# Shaping a minibinder to a B3 domain from Linum tenue

The surface covered by the binder is largely polar. Short helical stretches rich in serine and threonine lie beside loops and strands that carry charged side chains, cysteines and a tryptophan. It belongs to a B3 domain-containing protein from Linum tenue, and the binder is a helical miniprotein of 79 residues.

Target sequence: MVVEEEEEREVAWTIRKVLTKSDTNDCSRLLIANDLARQHVFPYLTAEAAERVESGGCKAEGAADVVVWDVDTGSEHRLQFRRWNSTRGYVFNNEWTGGFVRRRELKEGDEVGLCFDGRRGRFVFSVLKRAAN

Starting binder: QSIYEYMEEVLREAIAEVNKQISGSERAAFLKATELFYDLILDPDFQEEIREMIENGASRESIRILFEEILKELVKQNQ

The predicted pose of the binder on its target:
Amino acid sequence: MVVEEEEEREVAWTIRKVLTKSDTNDCSRLLIANDLARQHVFPYLTAEAAERVESGGCKAEGAADVVVWDVDTGSEHRLQFRRWNSTRGYVFNNEWTGGFVRRRELKEGDEVGLCFDGRRGRFVFSVLKRAAN
Amino acid sequence: QSIYEYMEEVLREAIAEVNKQISGSERAAFLKATELFYDLILDPDFQEEIREMIENGASRESIRILFEEILKELVKQNQ
């Protein structure tokens, strides 16, 4: 029988994305598909934050603040999550470029993973695969 | 220059760039995608999305690349 500790368990990455050019340039946002956001982000927002995101559309007042733990570097970062009306999806923004793209040297074709860590009440992030040079 | 005028100019550039990549079989979907995108840039929420990106330092080139990606997705959805 395995002694259970969260650090010893493999993380199940419920959101996986191969980054596009606009995810890694100075547009400063990570686009999340509608179904992934509905299944794997919205359940972990407070009712108030979820309502704010849906009612505020793309405006800054319609954002939810989220805490994201980078498991690769052992560091905590803050992002905002909000509606992106032009593609009927959602984005993580506010410090995406500085907090992740530049810090982690992310580029088009890199695959990243996100999921919610229920024990710590925060999202977790990892670079799952680097694009070929 | 208004945000709408800026976005219309960038959209025209993105359309020209994507047009270079469109096959004959994609032509009808491409034309429909361009019509849909011209409607999208009238959306005040989209205008605010772009305005915020610019205020945070997004270059015109980065916005054009974003528009190209959106346009290509619209082409796929309308095939």

At the outset, the binder's third helix lies against target Trp84, Asn85 and Ser86, while its fourth runs past target Thr20 to Ser22, Asn25 to Cys27, and Thr87. All structures and changes in binding described here are predictions, not measurements. Each trial mutates the baseline, meaning the best binder so far.

## Trial 1: Leu40→Val

Binder Leu40, in helix 2, only grazes target Ser86. Predicted binding by the Leu40→Val variant trails that of the baseline, so leucine stays.

Valine rests against target Ser86, but binder Glu49 loses its hydrogen bond to that serine, and binder Glu52 its salt bridge to target Arg82. In this setting, the polar losses may outweigh the closer packing.

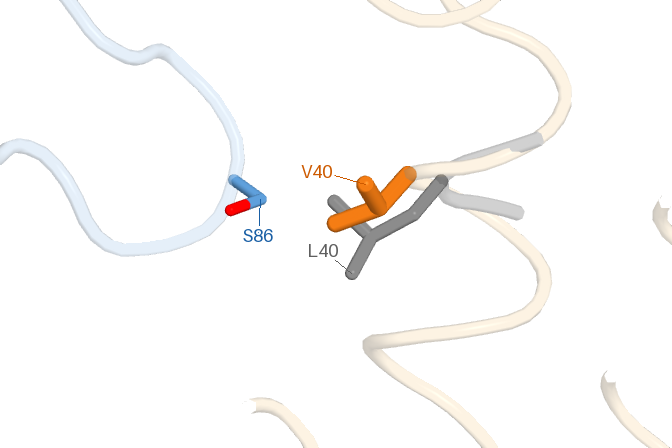
Leu40→Val beside target Ser86, with the old side chain in gray, the new one in orange and target residues in blue. Throughout, dashed lines are the polar contacts of just the one model drawn; the discussion ignores those that don't recur across predictions.

## Trial 2: Leu40→His + Ser62→Ile + Glu69→Leu

Binder Leu40 lies near target Ser86. In helix 4, Ser62 touches target Asn25 and hydrogen-bonds to Asp26, while binder Glu69 bonds to target Thr20, Ser22 and the backbone of Lys21 and Ser22. In this variant, predicted recognition of the target is far poorer, and the mutations are discarded.

No reliable bound arrangement emerges. Isoleucine and leucine side chains cannot form hydrogen bonds, which is a plausible cause, but the effects of the three mutations cannot be separated.

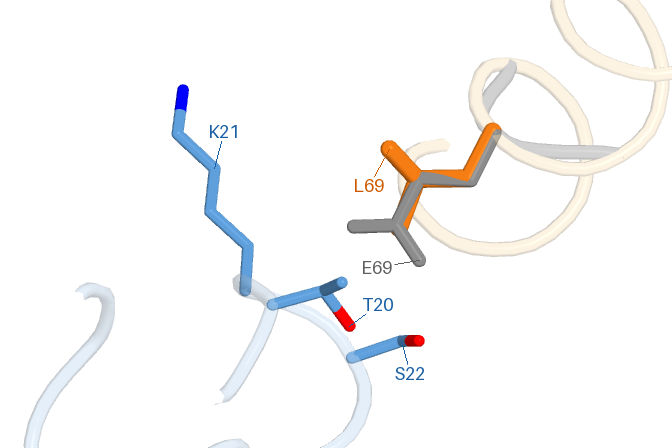
Glu69→Leu near target Thr20, Lys21 and Ser22, with the variant laid onto the baseline's pose.

## Trial 3: Glu49→Leu

Binder Glu49, in helix 3, lies against target Cys58 and Trp84 and hydrogen-bonds to Ser86 and the Asn85 backbone. Computed affinity after Glu49→Leu stands below that of the baseline, which is retained.

Leucine preserves the packing but makes neither hydrogen bond. The site seems to reward glutamate's polar tip as well as its carbon stem.

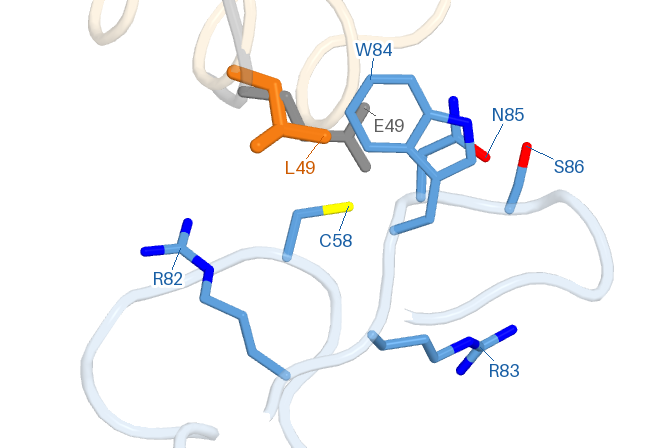
Glu49→Leu among target Cys58, Trp84, Asn85 and Ser86.

## Trial 4: Asp45→Ser

Binder Asp45, early in helix 3, touches target Asn85. The Asp45→Ser variant is expected to bind about as well as the baseline and is not adopted.

Serine makes the same contact, suggesting that it does not depend on a negative charge.

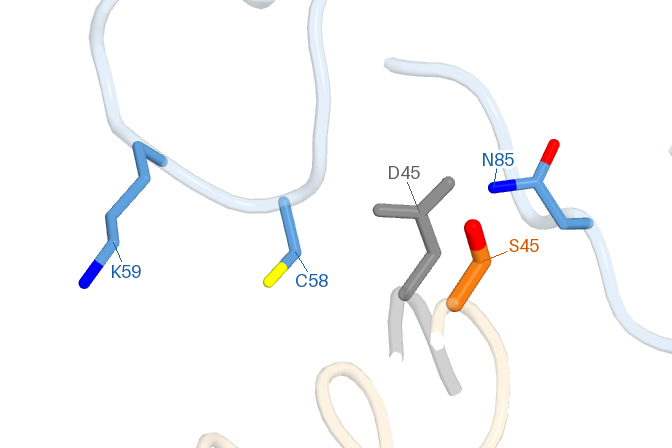
Asp45→Ser with target Cys58, Lys59 and Asn85.

## Trial 5: Leu40→Pro

Binder Leu40 makes only glancing contact with target Ser86. Modelled binding by the Leu40→Pro variant falls short of the baseline's, and proline is set aside.

Proline meets target Ser86 and Thr87, but the binder shifts, and its Glu49 loses contact with target Trp84 and the Asn85 backbone. Lacking an amide hydrogen, proline may distort helix 2 and so displace the interface.

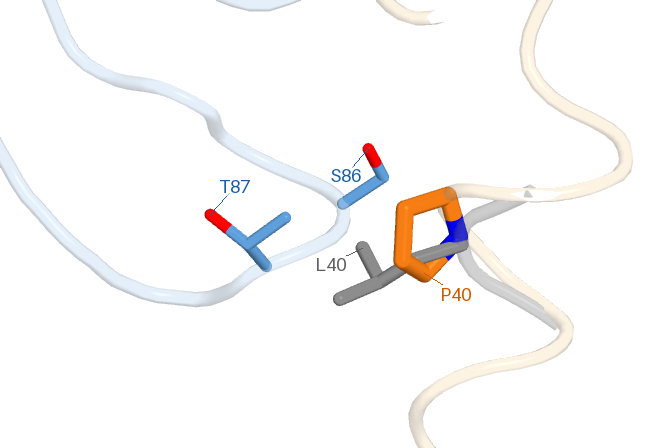
Leu40→Pro near target Ser86 and Thr87, with the old binder laid onto the new pose.

## Trial 6: Met53→Leu + Glu69→Asp + Ile70→Asp

Binder Met53, in helix 3, touches target Cys27 and Trp84. In helix 4, Glu69 hydrogen-bonds to the target's Thr20 to Ser22 segment, and binder Ile70 leans on target Thr87. In this variant, predicted recognition of the target is better, and it becomes the baseline.

Binder Asp70 forms a salt bridge with target Arg29 and hydrogen bonds with Trp84 and Ser86. Binder Asp69 still bonds to target Thr20 and Ser22, and binder Leu53 still touches target Cys27. A carboxylate at position 70 suits the surrounding donors and positive charge, and may explain the gain, although no variant isolates it.

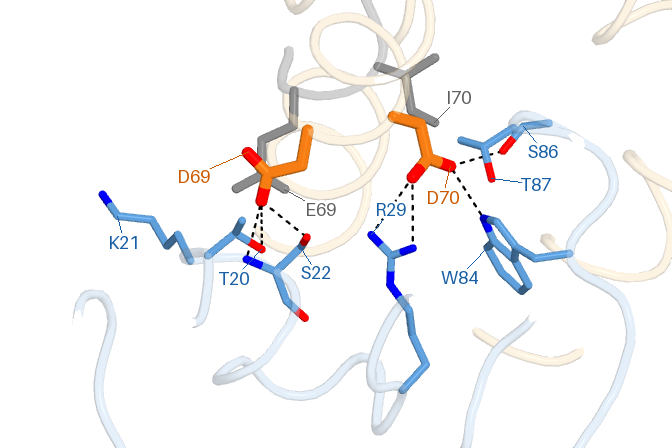
Glu69→Asp and Ile70→Asp with target Thr20, Ser22, Arg29, Trp84 and Ser86.

## Trial 7: Leu40→Val

In the new baseline, binder Leu40 rests against target Ser86. Predicted binding by the Leu40→Val variant surpasses that of the baseline, and valine is carried forward.

Val40 contacts both target Asn85 and Ser86. Binder Phe37 also reaches target Ser86, binder Asp43 hydrogen-bonds to target Asn85, and binder Asp45 meets target Cys58. The smaller side chain probably lets this region settle closer.

The same mutation was unfavorable in trial 1. The hydrogen bond and salt bridge it cost there had already gone with trial 6, so valine may now bring its benefit without that penalty.

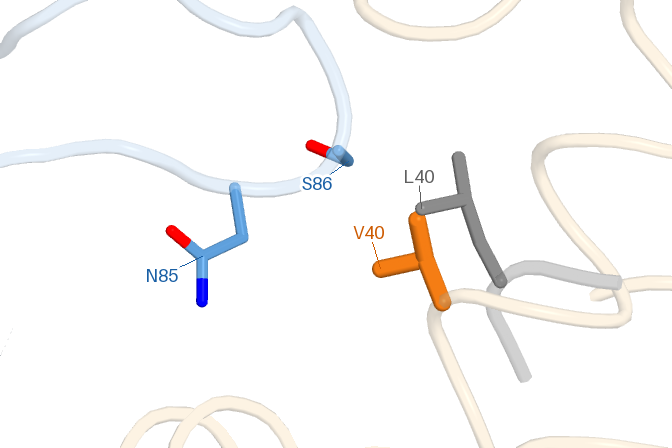
Leu40→Val beside target Asn85 and Ser86.

## Trial 8: Asp43→Glu

Binder Asp43, in the loop before helix 3, hydrogen-bonds to target Asn85. Computed affinity after Asp43→Glu stands level with that of the baseline, so aspartate remains.

Glutamate keeps the bond, and the loop apparently accommodates the extra methylene group.

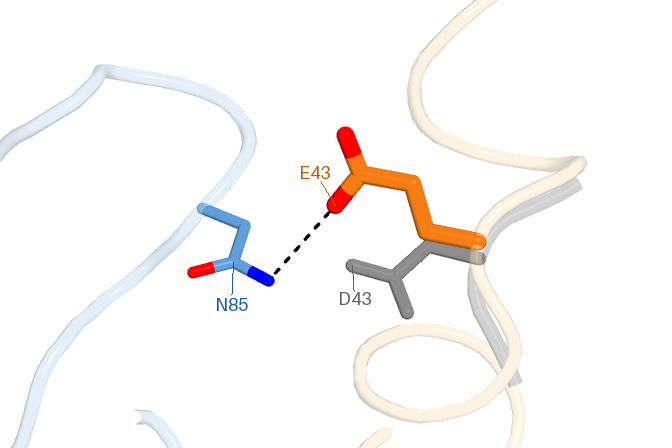
Asp43→Glu beside target Asn85.

## Trial 9: Ile65→Ser + Asp69→Leu + Leu74→Arg

Along binder helix 4, Ile65 covers target Lys21 and Ser22, Asp69 hydrogen-bonds to target Thr20 and Ser22, and Leu74 brushes target Ser86 and Thr87. The variant is expected to bind far less tightly than the baseline and is dropped.

Binder Arg74 gains a bond to the target's Ser86 backbone, but binder Ser65 loses touch with target Ser22, and position 69 gives up its hydrogen bonds. Leucine there probably covers polar groups without satisfying them, though the other mutations may contribute.

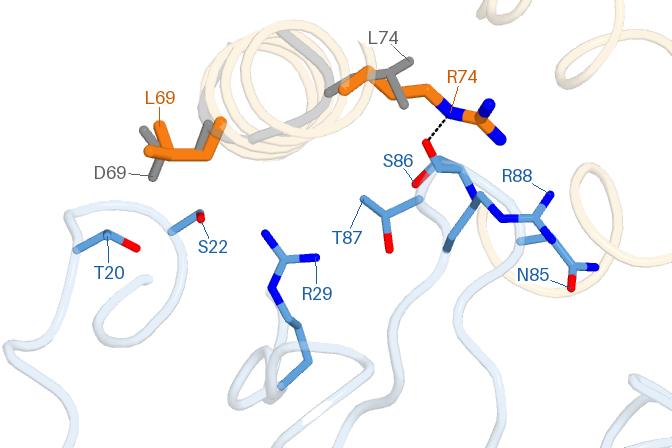
Asp69→Leu and Leu74→Arg with target Thr20, Ser22, Ser86 and Thr87.

## Trial 10: Ser59→Lys

Binder Ser59, in the loop before helix 4, hydrogen-bonds through its backbone to target Asp26. Modelled binding by the Ser59→Lys variant resembles that of the baseline, which is unchanged.

The bond persists, presumably because lysine supplies the same backbone atoms.

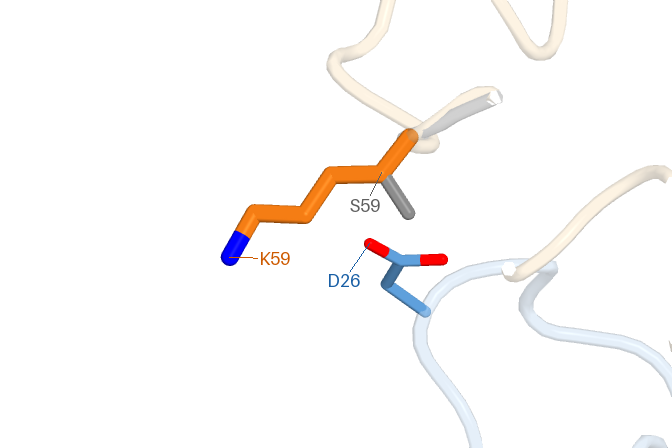
Ser59→Lys beside target Asp26.

## Trial 11: Glu48→Arg + Glu49→Trp + Asp69→Tyr

Binder Glu48, in helix 3, touches target Cys58 and forms a salt bridge with Lys59. Binder Glu49 now lies on target Trp84 and bonds to Asn93, while binder Asp69 bonds to target Thr20 and Ser22. In this variant, predicted recognition of the target is poorer, and none of the mutations is kept.

Arg48 trades the salt bridge for a bond to the target's Cys58 backbone. Trp49 lies against target Cys58 and Arg82, and Tyr69 against target Thr20 to Ser22, both without the former hydrogen bonds. Aromatic packing seems a poor substitute for these polar links, but each mutation's share is unknown.

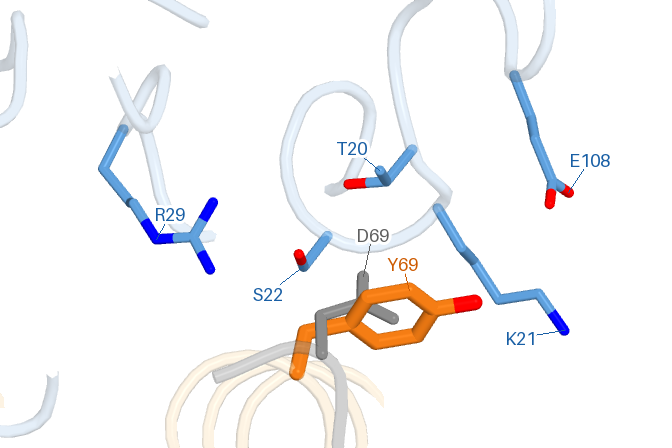
Asp69→Tyr with target Thr20, Lys21 and Ser22.

## Trial 12: Glu73→Asn

Binder Glu73, in helix 4, rests on target Thr87. Computed affinity after Glu73→Asn is about level with the baseline's, and glutamate stays.

Asparagine keeps the contact, which appears to need neither the charge nor the length of glutamate.

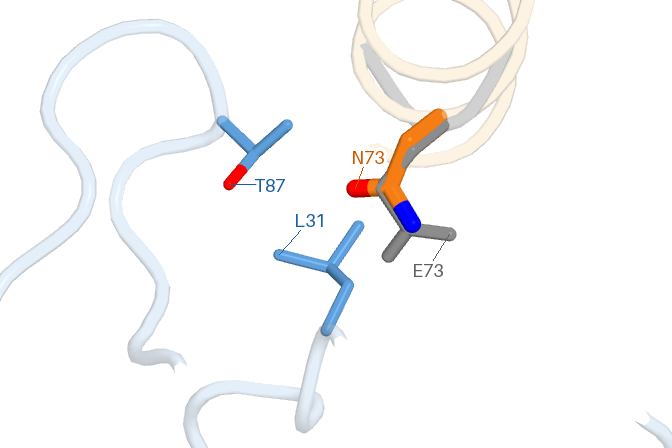
Glu73→Asn with target Leu31 and Thr87.

## Trial 13: Glu52→Asp

Binder Glu52, in helix 3, now lies along target Lys59 and forms a salt bridge with it. The Glu52→Asp variant is predicted to bind about as well as the baseline and is not taken forward.

The shorter aspartate keeps the salt bridge but loses the packing, which probably contributes little.

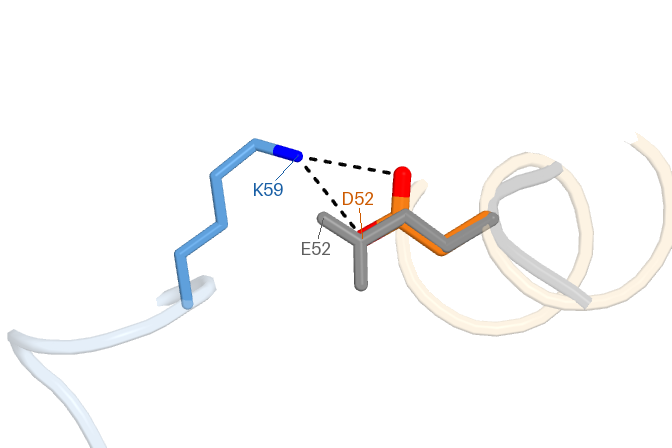
Glu52→Asp beside target Lys59.

## Trial 14: Ser62→Tyr + Asp70→Lys + Leu74→Asn

Binder Ser62 bonds to target Asn25 and Asp26, binder Asp70 engages target Arg29, Trp84 and Ser86, and binder Leu74 skims target Ser86 and Thr87. Predicted binding by this variant trails far behind that of the baseline, which is retained.

The complex cannot be modelled with confidence, so any explanation is tentative. Lysine would bring a positive charge toward target Arg29, and tyrosine may be too large for the space that serine occupies.

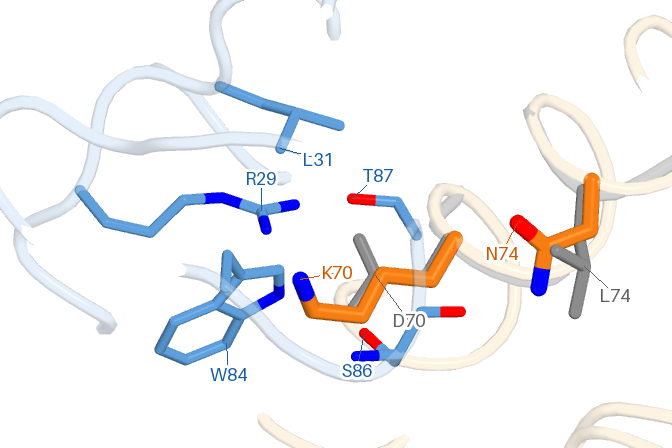
Asp70→Lys and Leu74→Asn near target Arg29, Trp84, Ser86 and Thr87, with the variant laid onto the baseline's pose.

## Trial 15: Glu52→Arg

This mutation reverses the charge of binder Glu52, which pairs with target Lys59. In the Glu52→Arg variant, predicted recognition of the target is intact but no better, so the baseline stays.

Arginine loses the salt bridge, bonds to the target's Cys58 backbone and approaches the like charge of target Arg82. The new bond may compensate, or charge may matter little here; the contacts do not settle which.

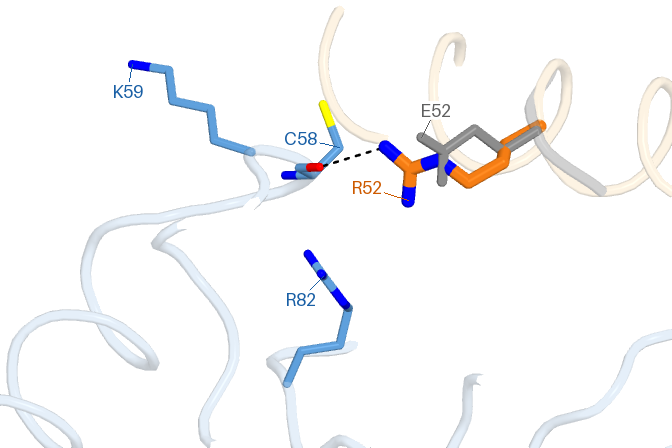
Glu52→Arg with target Cys58, Lys59 and Arg82.

## Trial 16: Glu49→Asn

Binder Glu49 rests on target Trp84 and hydrogen-bonds to Asn93. Computed affinity after Glu49→Asn stands below that of the baseline, and glutamate is kept.

Asparagine still touches target Trp84 but bonds to the backbone of target Arg83 and Trp84 instead of to Asn93. Together with the leucine and tryptophan variants, this suggests that the site favors glutamate's combination of reach and charge.

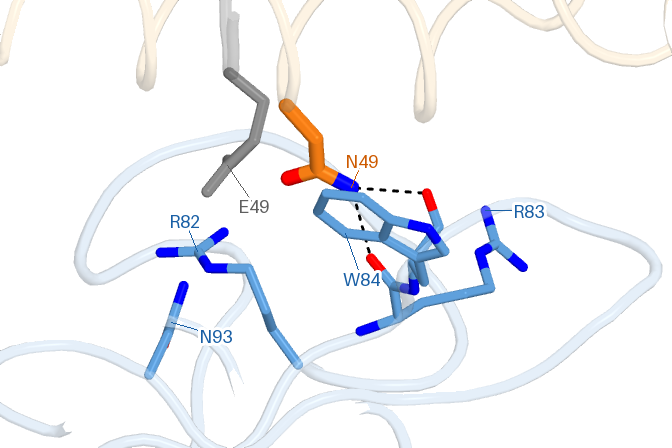
Glu49→Asn among target Arg82, Arg83, Trp84 and Asn93.

## The resulting design and the target's preferences

The best design is the baseline established in trial 7, carrying Leu40→Val + Met53→Leu + Glu69→Asp + Ile70→Asp. Its predicted binding is far better than that of the starting binder, and its interface is modelled with confidence.

Final binder: QSIYEYMEEVLREAIAEVNKQISGSERAAFLKATELFYDVILDPDFQEEIRELIENGASRESIRILFEDDLKELVKQNQ

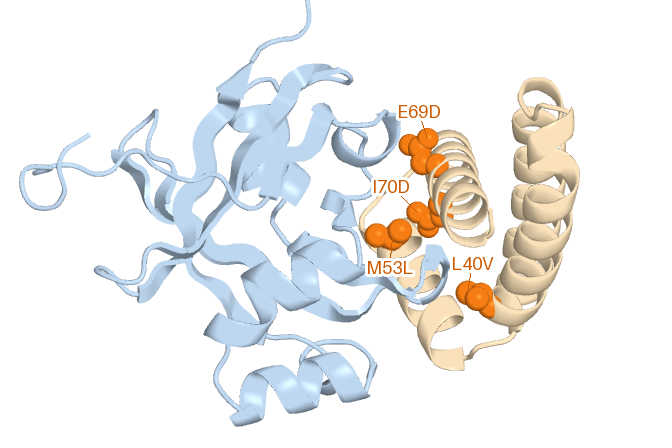
The whole final complex, with the target in pale blue, the binder in pale orange and the side chains that differ from the start as orange spheres.

The predictions favor carboxylates placed against the target's hydrogen-bond donors. Binder position 49 prefers glutamate beside target Trp84 and Asn93. Position 69 suits an acidic residue facing target Thr20 and Ser22, and position 70 an aspartate among target Arg29, Trp84 and Ser86. A small polar residue fits position 62, next to target Asn25 and Asp26. The evidence for these last three positions comes only from combined mutations.

Around these polar contacts, binder Phe46, Leu53, Ile65 and Leu66 supply nonpolar packing, and valine is favored at position 40 once Leu53, Asp69 and Asp70 are in place. Binder positions 43, 45, 52, 59 and 73 tolerate the substitutions tried.

The predictions argue against proline at binder position 40 and against replacing Glu49. Less directly, they disfavor bulk at 62, nonpolar or aromatic side chains at 69, and a positive charge at 70.